# Side-chain replacements in a minibinder against peptide-methionine (S)-S-oxide reductase

The target is a bacterial peptide-methionine (S)-S-oxide reductase.

Target sequence: MEKPDEKIAFGGSCHWCTEAIFQSLIGVKVVEQGFVATNTGLEDFSEAVIVHFSPEEISLKVLIEIHLRTHSSTVMHSRRNLYRSAVYTFSANQESEAKAILKNLQSGFSKQIITQVFPFGAFKRSRQEILDYYYSNPQKPFCKNNIDPKLKLLLKEFADVTDKEKLQHLNENY

Starting binder: SRAMEARINRGLRKLLLEMVKAFKAEAAGVRARIGAAPSQALYEELEMLEEMIDFNEKEIAEFEERLRQ

Predicted complex (target, then binder):
Amino acid sequence: MEKPDEKIAFGGSCHWCTEAIFQSLIGVKVVEQGFVATNTGLEDFSEAVIVHFSPEEISLKVLIEIHLRTHSSTVMHSRRNLYRSAVYTFSANQESEAKAILKNLQSGFSKQIITQVFPFGAFKRSRQEILDYYYSNPQKPFCKNNIDPKLKLLLKEFADVTDKEKLQHLNENY
Amino acid sequence: SRAMEARINRGLRKLLLEMVKAFKAEAAGVRARIGAAPSQALYEELEMLEEMIDFNEKEIAEFEERLRQ
């Protein structure tokens, strides 16, 4: 018996990178690239993606852990208003679960995780021309320099949930 | 609602303008470094920044056109 798909949103780095990361995972059905504002601000948009996933194929904990490992989740750098380090949740239950997951994952990081949980407020979809940025042309300089290293981390550290067929252009070295 | 839509539009315009400003400043720094000691890595970094600026400026223009209509 299949459970219904869930959604969760993430911010923390360029949404081209975040889009590619989640598009490369088994159990992720749709990734919506855009900008998210929190429920209380509605004017505090930051780059983000909405991830639609099957909880039977990939857990919320694994999605959050991948997010923490693929952006600078312990660094409050100067561009955090553009790239807020965030998990955006769509229900009170999901908010409680995400907060517990973040607390639980802290022991795997030597520095304080700065990623926060926010209620989802609003979403603005990116222009059509930049959707599927990585998979439309992985050979662009941005993809090779900024995205490939993160996808290689997926192949190395999260192999059991990584879609190796989508990433076979990167598999030559392992 | 129209009030919620206006707040969303203000937030998006603010974000996009901040992004363009930040990337233009970074691109200027990369151009100065190229002038001092060019390298393939610096040219690739500049190309990446210019692409990011271009996409965001197009988004701003499209957004501003919607506001005029």

All structures and binding outcomes here come from computational prediction, not measurement.

## K58→W

What happens when tryptophan replaces K58 in the starting binder's second helix?

Result: Predicted binding is reduced, and the starting design remains the current lead. K58 lies against target R127 and shares a backbone hydrogen bond with it. The variant cannot be placed reliably, so its contacts are unknown; a rigid indole may fit here less easily than flexible lysine.

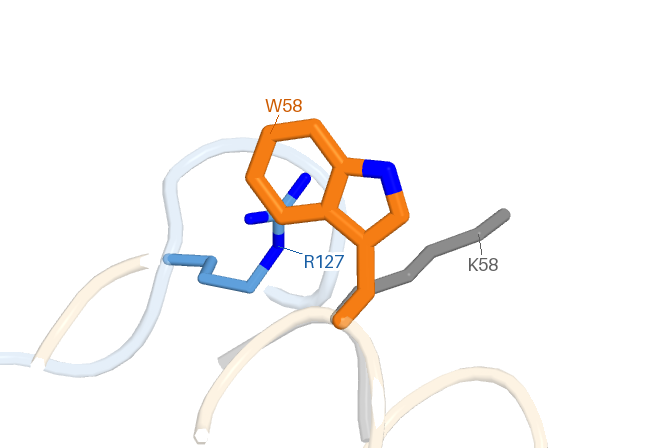
K58→W overlaid on the earlier design's pose near target R127, with the old side chain gray, the new one orange and the target blue. Dashes in these pictures mark polar contacts in a single prediction; the description keeps to bonds found in a majority of the models.

## E59→F

How does phenylalanine fare in place of the binder's E59, on helix 2?

Result: Predicted binding is greatly improved, and this variant becomes the current lead. Glutamate rests only against target R127, whereas phenylalanine also reaches target F35. The ring probably helps by covering an aromatic surface while staying beside the arginine. Binder E5 and I8 also gain contacts with target K124.

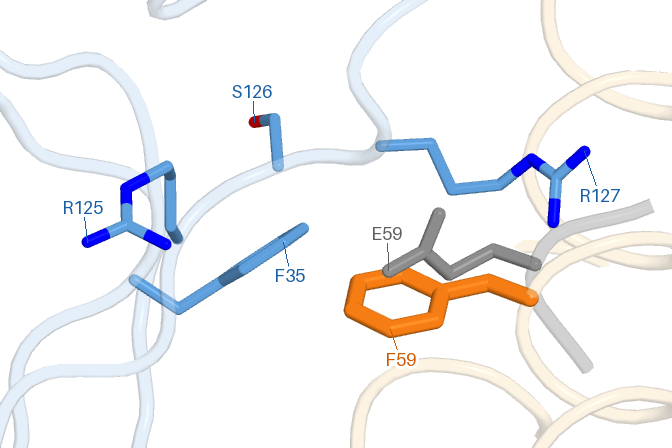
E59→F beside target F35, R125, S126 and R127.

## M48→Y

What follows from exchanging helix 2's M48 for tyrosine?

Result: Computed binding goes down sharply, so methionine stays. Tyrosine keeps the contact with target F142 and adds target W16, but binder E51, M52 and K58 lose their packing against target Y133, F142 and R127, respectively. Among these particular neighbours, the ring seems to unsettle the rest of the helix.

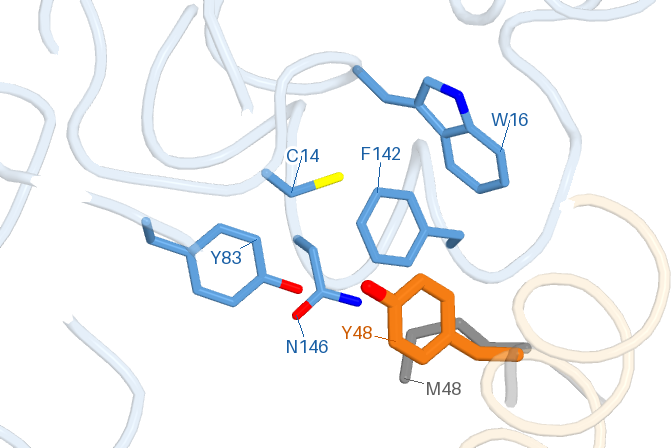
M48→Y among target C14, W16, Y83 and F142.

## L12→V/E44→D/F59→L

How does the binder respond to smaller side chains at position 12 on helix 1 and positions 44 and 59 on helix 2?

Result: The variant is a far poorer predicted binder and is set aside. In the current lead, L12 meets target F35, F45 and K124, E44 meets target P141 and N145, and F59 spans target F35 and R127. No dependable complex emerges for the variant, and this comparison cannot separate the replacements.

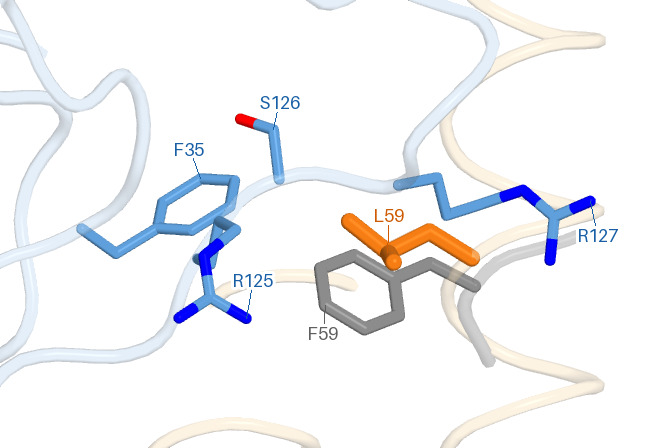
F59→L superimposed on the earlier pose, near target F35 and R127.

## F59→D

What does aspartate do at binder position 59, next to the target's positively charged R127?

Result: The variant is predicted to bind much worse, and F59 is retained. Aspartate forms a salt bridge with R127 but gives up target F35, while helix 1 loses contacts with target K124 and N81. Charge pairing apparently cannot substitute for aromatic packing here.

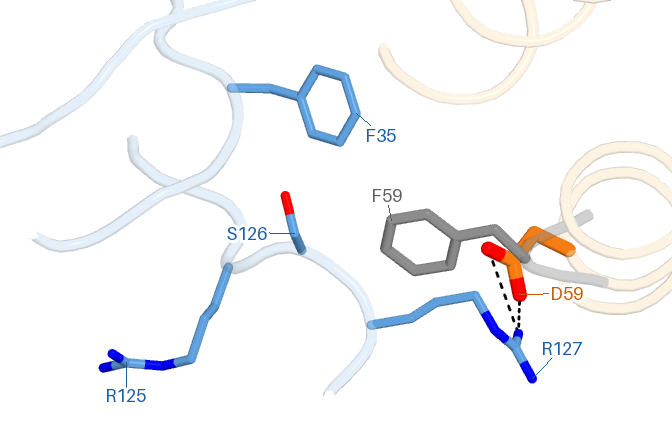
F59→D with target F35, R125, S126 and R127.

## L12→V

What is the effect of valine alone at binder position 12?

Result: Computed binding goes up, and V12 joins F59 in the current lead. Valine touches the same target residues as leucine: F35, F45 and K124. Binder F59 gains contact with K124, while binder E5 loses its salt bridge there and binder M4 and R7 no longer rest on target L42. These mixed shifts do not clearly explain the gain.

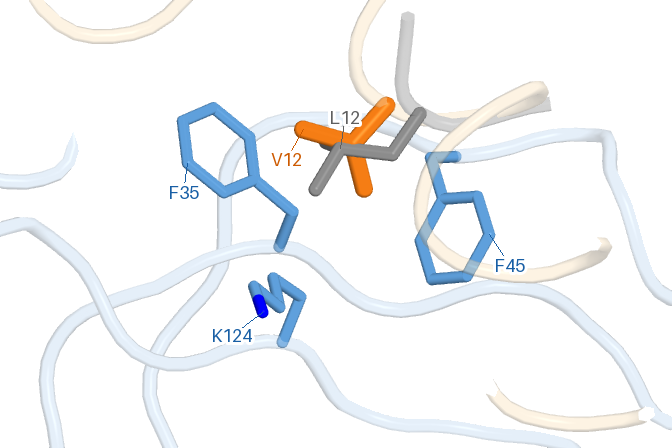
L12→V against target F35, F45 and K124.

## M52→R

How does a charged arginine compare with methionine at position 52 of helix 2?

Result: The variant outperforms the current lead in silico and takes its place. Arginine preserves methionine's packing on target W16 and adds a salt bridge to target E47 and a hydrogen bond to target Y83. Its hydrocarbon stem and charged tip seem to suit this partly aromatic, partly polar site, although binder R7 and R10 lose contact with target E43.

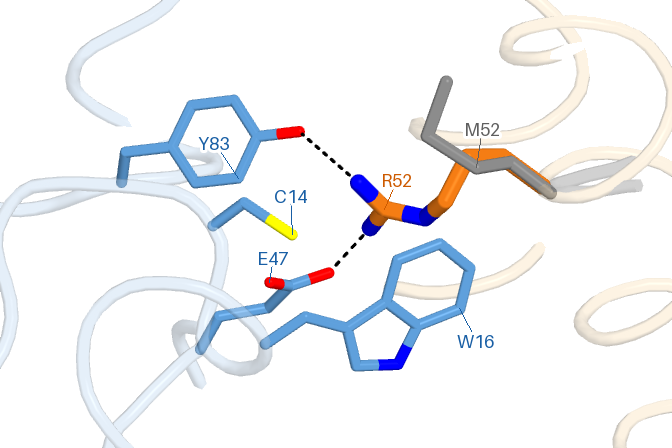
M52→R amid target C14, W16, E47 and Y83.

## F55→D

What happens if helix 2 trades the F55 ring for aspartate?

Result: Predicted binding is essentially unchanged, and the current lead keeps F55. Phenylalanine lies against target W16, E129 and I130. Aspartate retains I130 and engages target R127 through a salt bridge and a backbone hydrogen bond. The polar gains may offset the lost packing.

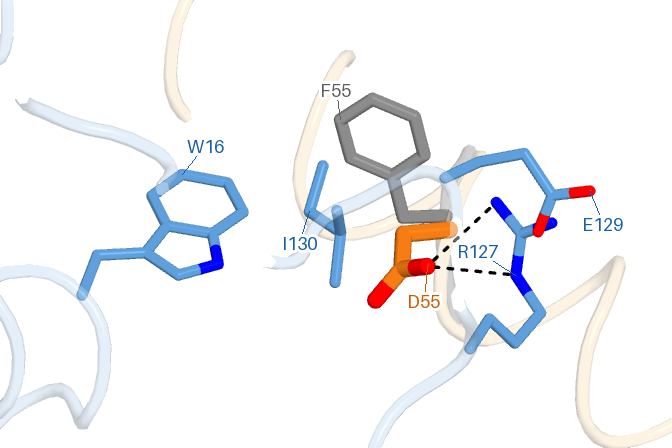
F55→D near target W16, R127, E129 and I130.

## M48→I/E51→F/E62→N

How does helix 2 fare with isoleucine at 48 and uncharged residues at 51 and 62?

Result: Predicted binding is greatly reduced, and none of these replacements is kept. Binder I48 retains target F142 but loses P141. Binder F51 contacts target W16 and I130, forfeiting glutamate's hydrogen bond to Y133 and salt bridge to K140. Binder N62 only grazes target R127, where glutamate makes a salt bridge. Losing these polar links is a plausible cause, though no replacement is isolated.

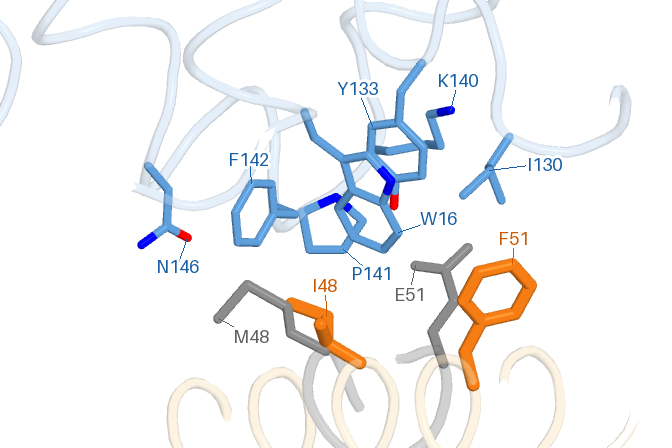
E51→F and M48→I with target W16, I130, Y133, K140, P141 and F142.

## E18→R/M48→Y/F55→D

What comes of combining arginine at position 18 of helix 1 with the tyrosine and aspartate tried earlier?

Result: This is a better predicted binder, and all three replacements enter the current lead. Binder Y48 nestles against target C14, W16 and F142, where methionine meets P141 and F142. Binder D55 pairs with target R127, while binder R18 loses glutamate's hydrogen bond to target N81.

Tyrosine now has R52 and D55 as neighbours, unlike in its earlier variant. Removing the F55 ring from target W16 may let it settle, but the credit belongs to the combination.

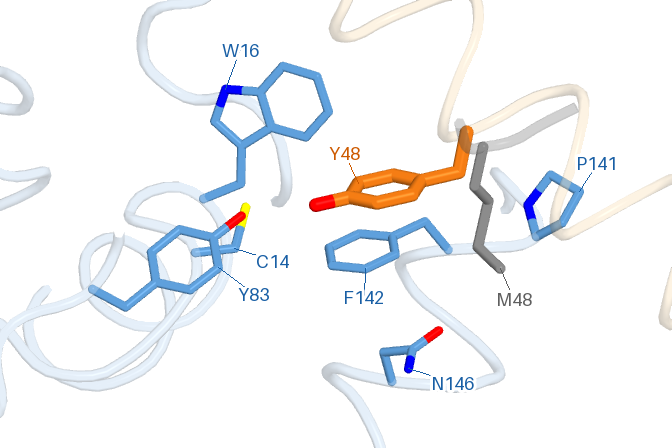
M48→Y surrounded by target C14, W16, Y83, P141 and F142.

## R7→K/L15→K/Y48→F

What do lysines at positions 7 and 15 of helix 1 do, together with removal of the binder's Y48 hydroxyl?

Result: The variant underperforms badly in silico and is dropped. It has no trustworthy modelled position on the target. In the current lead, R7 only brushes target G41 and L42, whereas L15 sits against target F35, F45 and S46. A charge on that largely aromatic patch is a likely problem, though the other replacements may contribute.

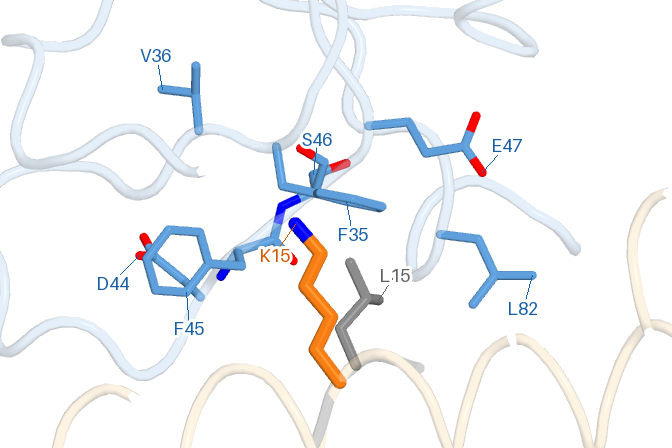
L15→K laid over the earlier pose, near target F35, F45, S46 and L82.

## E44→D

Does shortening the binder's E44 matter on its own?

Result: Computed binding holds about level, and E44 stays. Both acids touch target P141 and hydrogen-bond to target N145, suggesting that either length can serve.

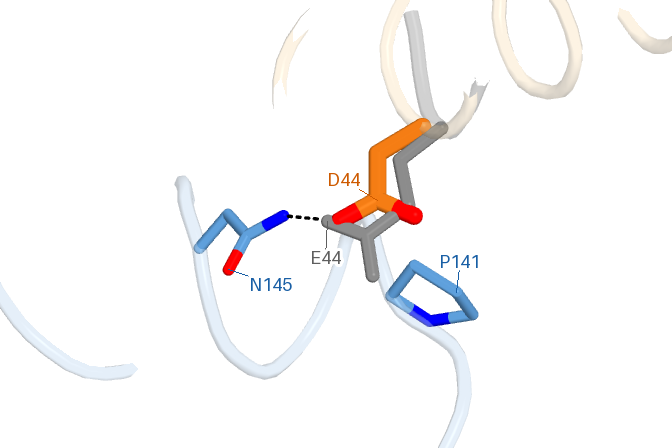
E44→D beside target P141 and N145.

## E47→F

What does phenylalanine do in place of the binder's own E47, on helix 2?

Result: The variant is predicted to bind about equally well and is not adopted. The ring rests on target P141, which glutamate scarcely reaches. This added contact appears to count for little.

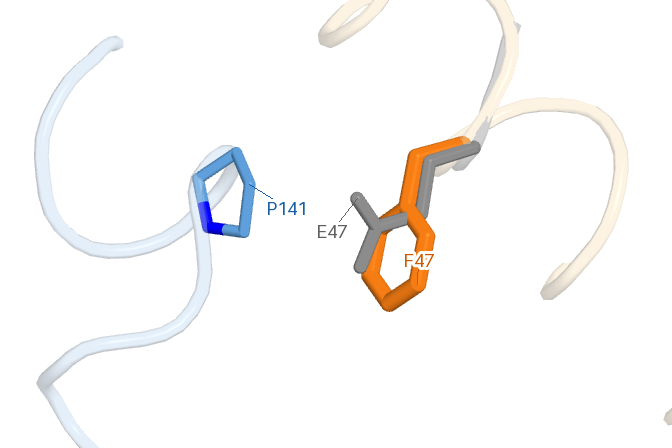
E47→F next to target P141.

## R52→I

How does branched, nonpolar isoleucine perform at binder position 52?

Result: Computed binding goes down steeply, so R52 remains. The variant yields no reliable bound arrangement, and isoleucine cannot reproduce arginine's polar bonds to target E47 and Y83. Since methionine also lacks those bonds yet supports a modelled complex, shorter reach or branching may matter too.

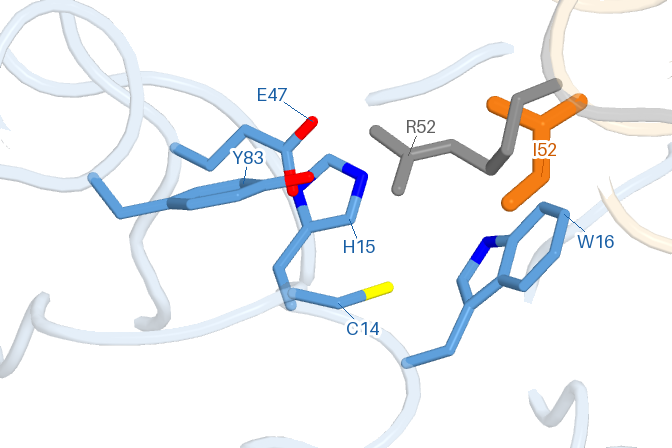
R52→I mapped onto the earlier pose, with target C14, H15, W16, E47 and Y83.

## R52→K

And how does lysine perform at the same position?

Result: Predicted binding is about unchanged, and the current lead keeps arginine. Lysine maintains the packing on target W16 and the salt bridge to target E47, losing the hydrogen bond to Y83 but touching C14. A long, positive side chain seems to matter more than that particular bond.

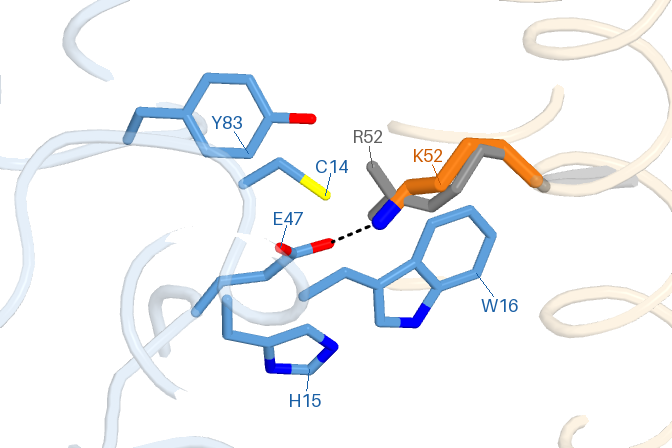
R52→K among target C14, H15, W16, E47 and Y83.

## D55→E

What follows from lengthening the acid at binder position 55?

Result: The variant roughly matches the current lead in silico, and D55 stays. Either acid pairs with target R127 and lies against target I130, probably because the flexible arginine accommodates both lengths.

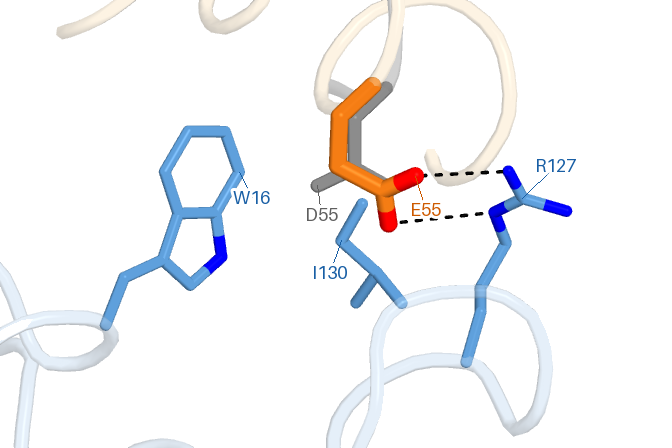
D55→E near target W16, R127 and I130.

## G11→L

What happens when leucine replaces G11 in helix 1?

Result: The variant is a much poorer predicted binder, and glycine is kept. G11 lightly touches target L42 and F45, while the leucine variant has no credible placement. The helix may pass too close to this target loop to admit a bulky side chain.

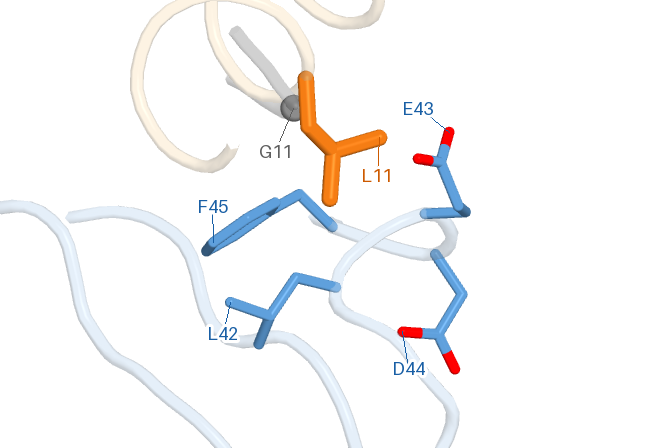
G11→L overlaid on the earlier pose, beside target L42, E43, D44 and F45.

## What this target wants from a binder

The best design overall carries L12→V/E18→R/M48→Y/M52→R/F55→D/E59→F and is predicted to bind far better than the start.

Final binder: SRAMEARINRGVRKLLLRMVKAFKAEAAGVRARIGAAPSQALYEELEYLEERIDDNEKFIAEFEERLRQ

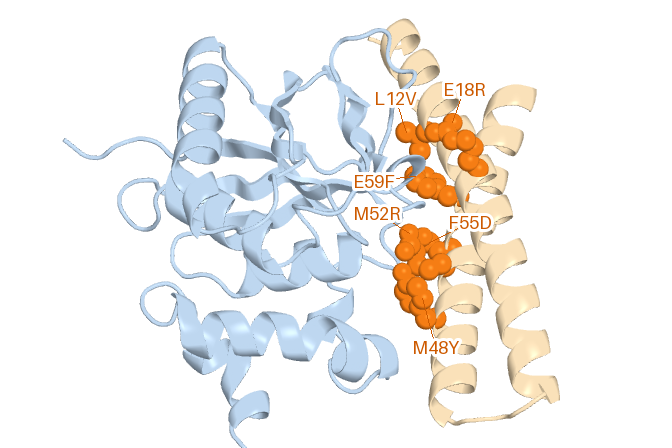
The final complex, with the target pale blue, the binder pale orange and side chains that differ from the start as orange spheres.

On helix 1, the predictions favor nonpolar side chains against target F35 and F45, supplied by binder I8, V12, L15 and L16. Valine is preferred to leucine at 12, and glycine to leucine at 11.

On helix 2, they favor phenylalanine at 59, spanning target F35 and R127, and a long, positive residue at 52, reaching target W16 and E47. Tyrosine at 48 is favored only in combination, here with R18 and D55 in a binder already carrying V12 and R52. Either acid serves at 44 and 55, and binder position 47 accepts glutamate or phenylalanine.

The predictions argue against acids at 59, isoleucine at 52 and tryptophan at 58. Less certainly, because the evidence comes from combined replacements, they also disfavor leucine at 59, lysine at 15, and removing the glutamates at 51 and 62 that pair with target K140 and R127.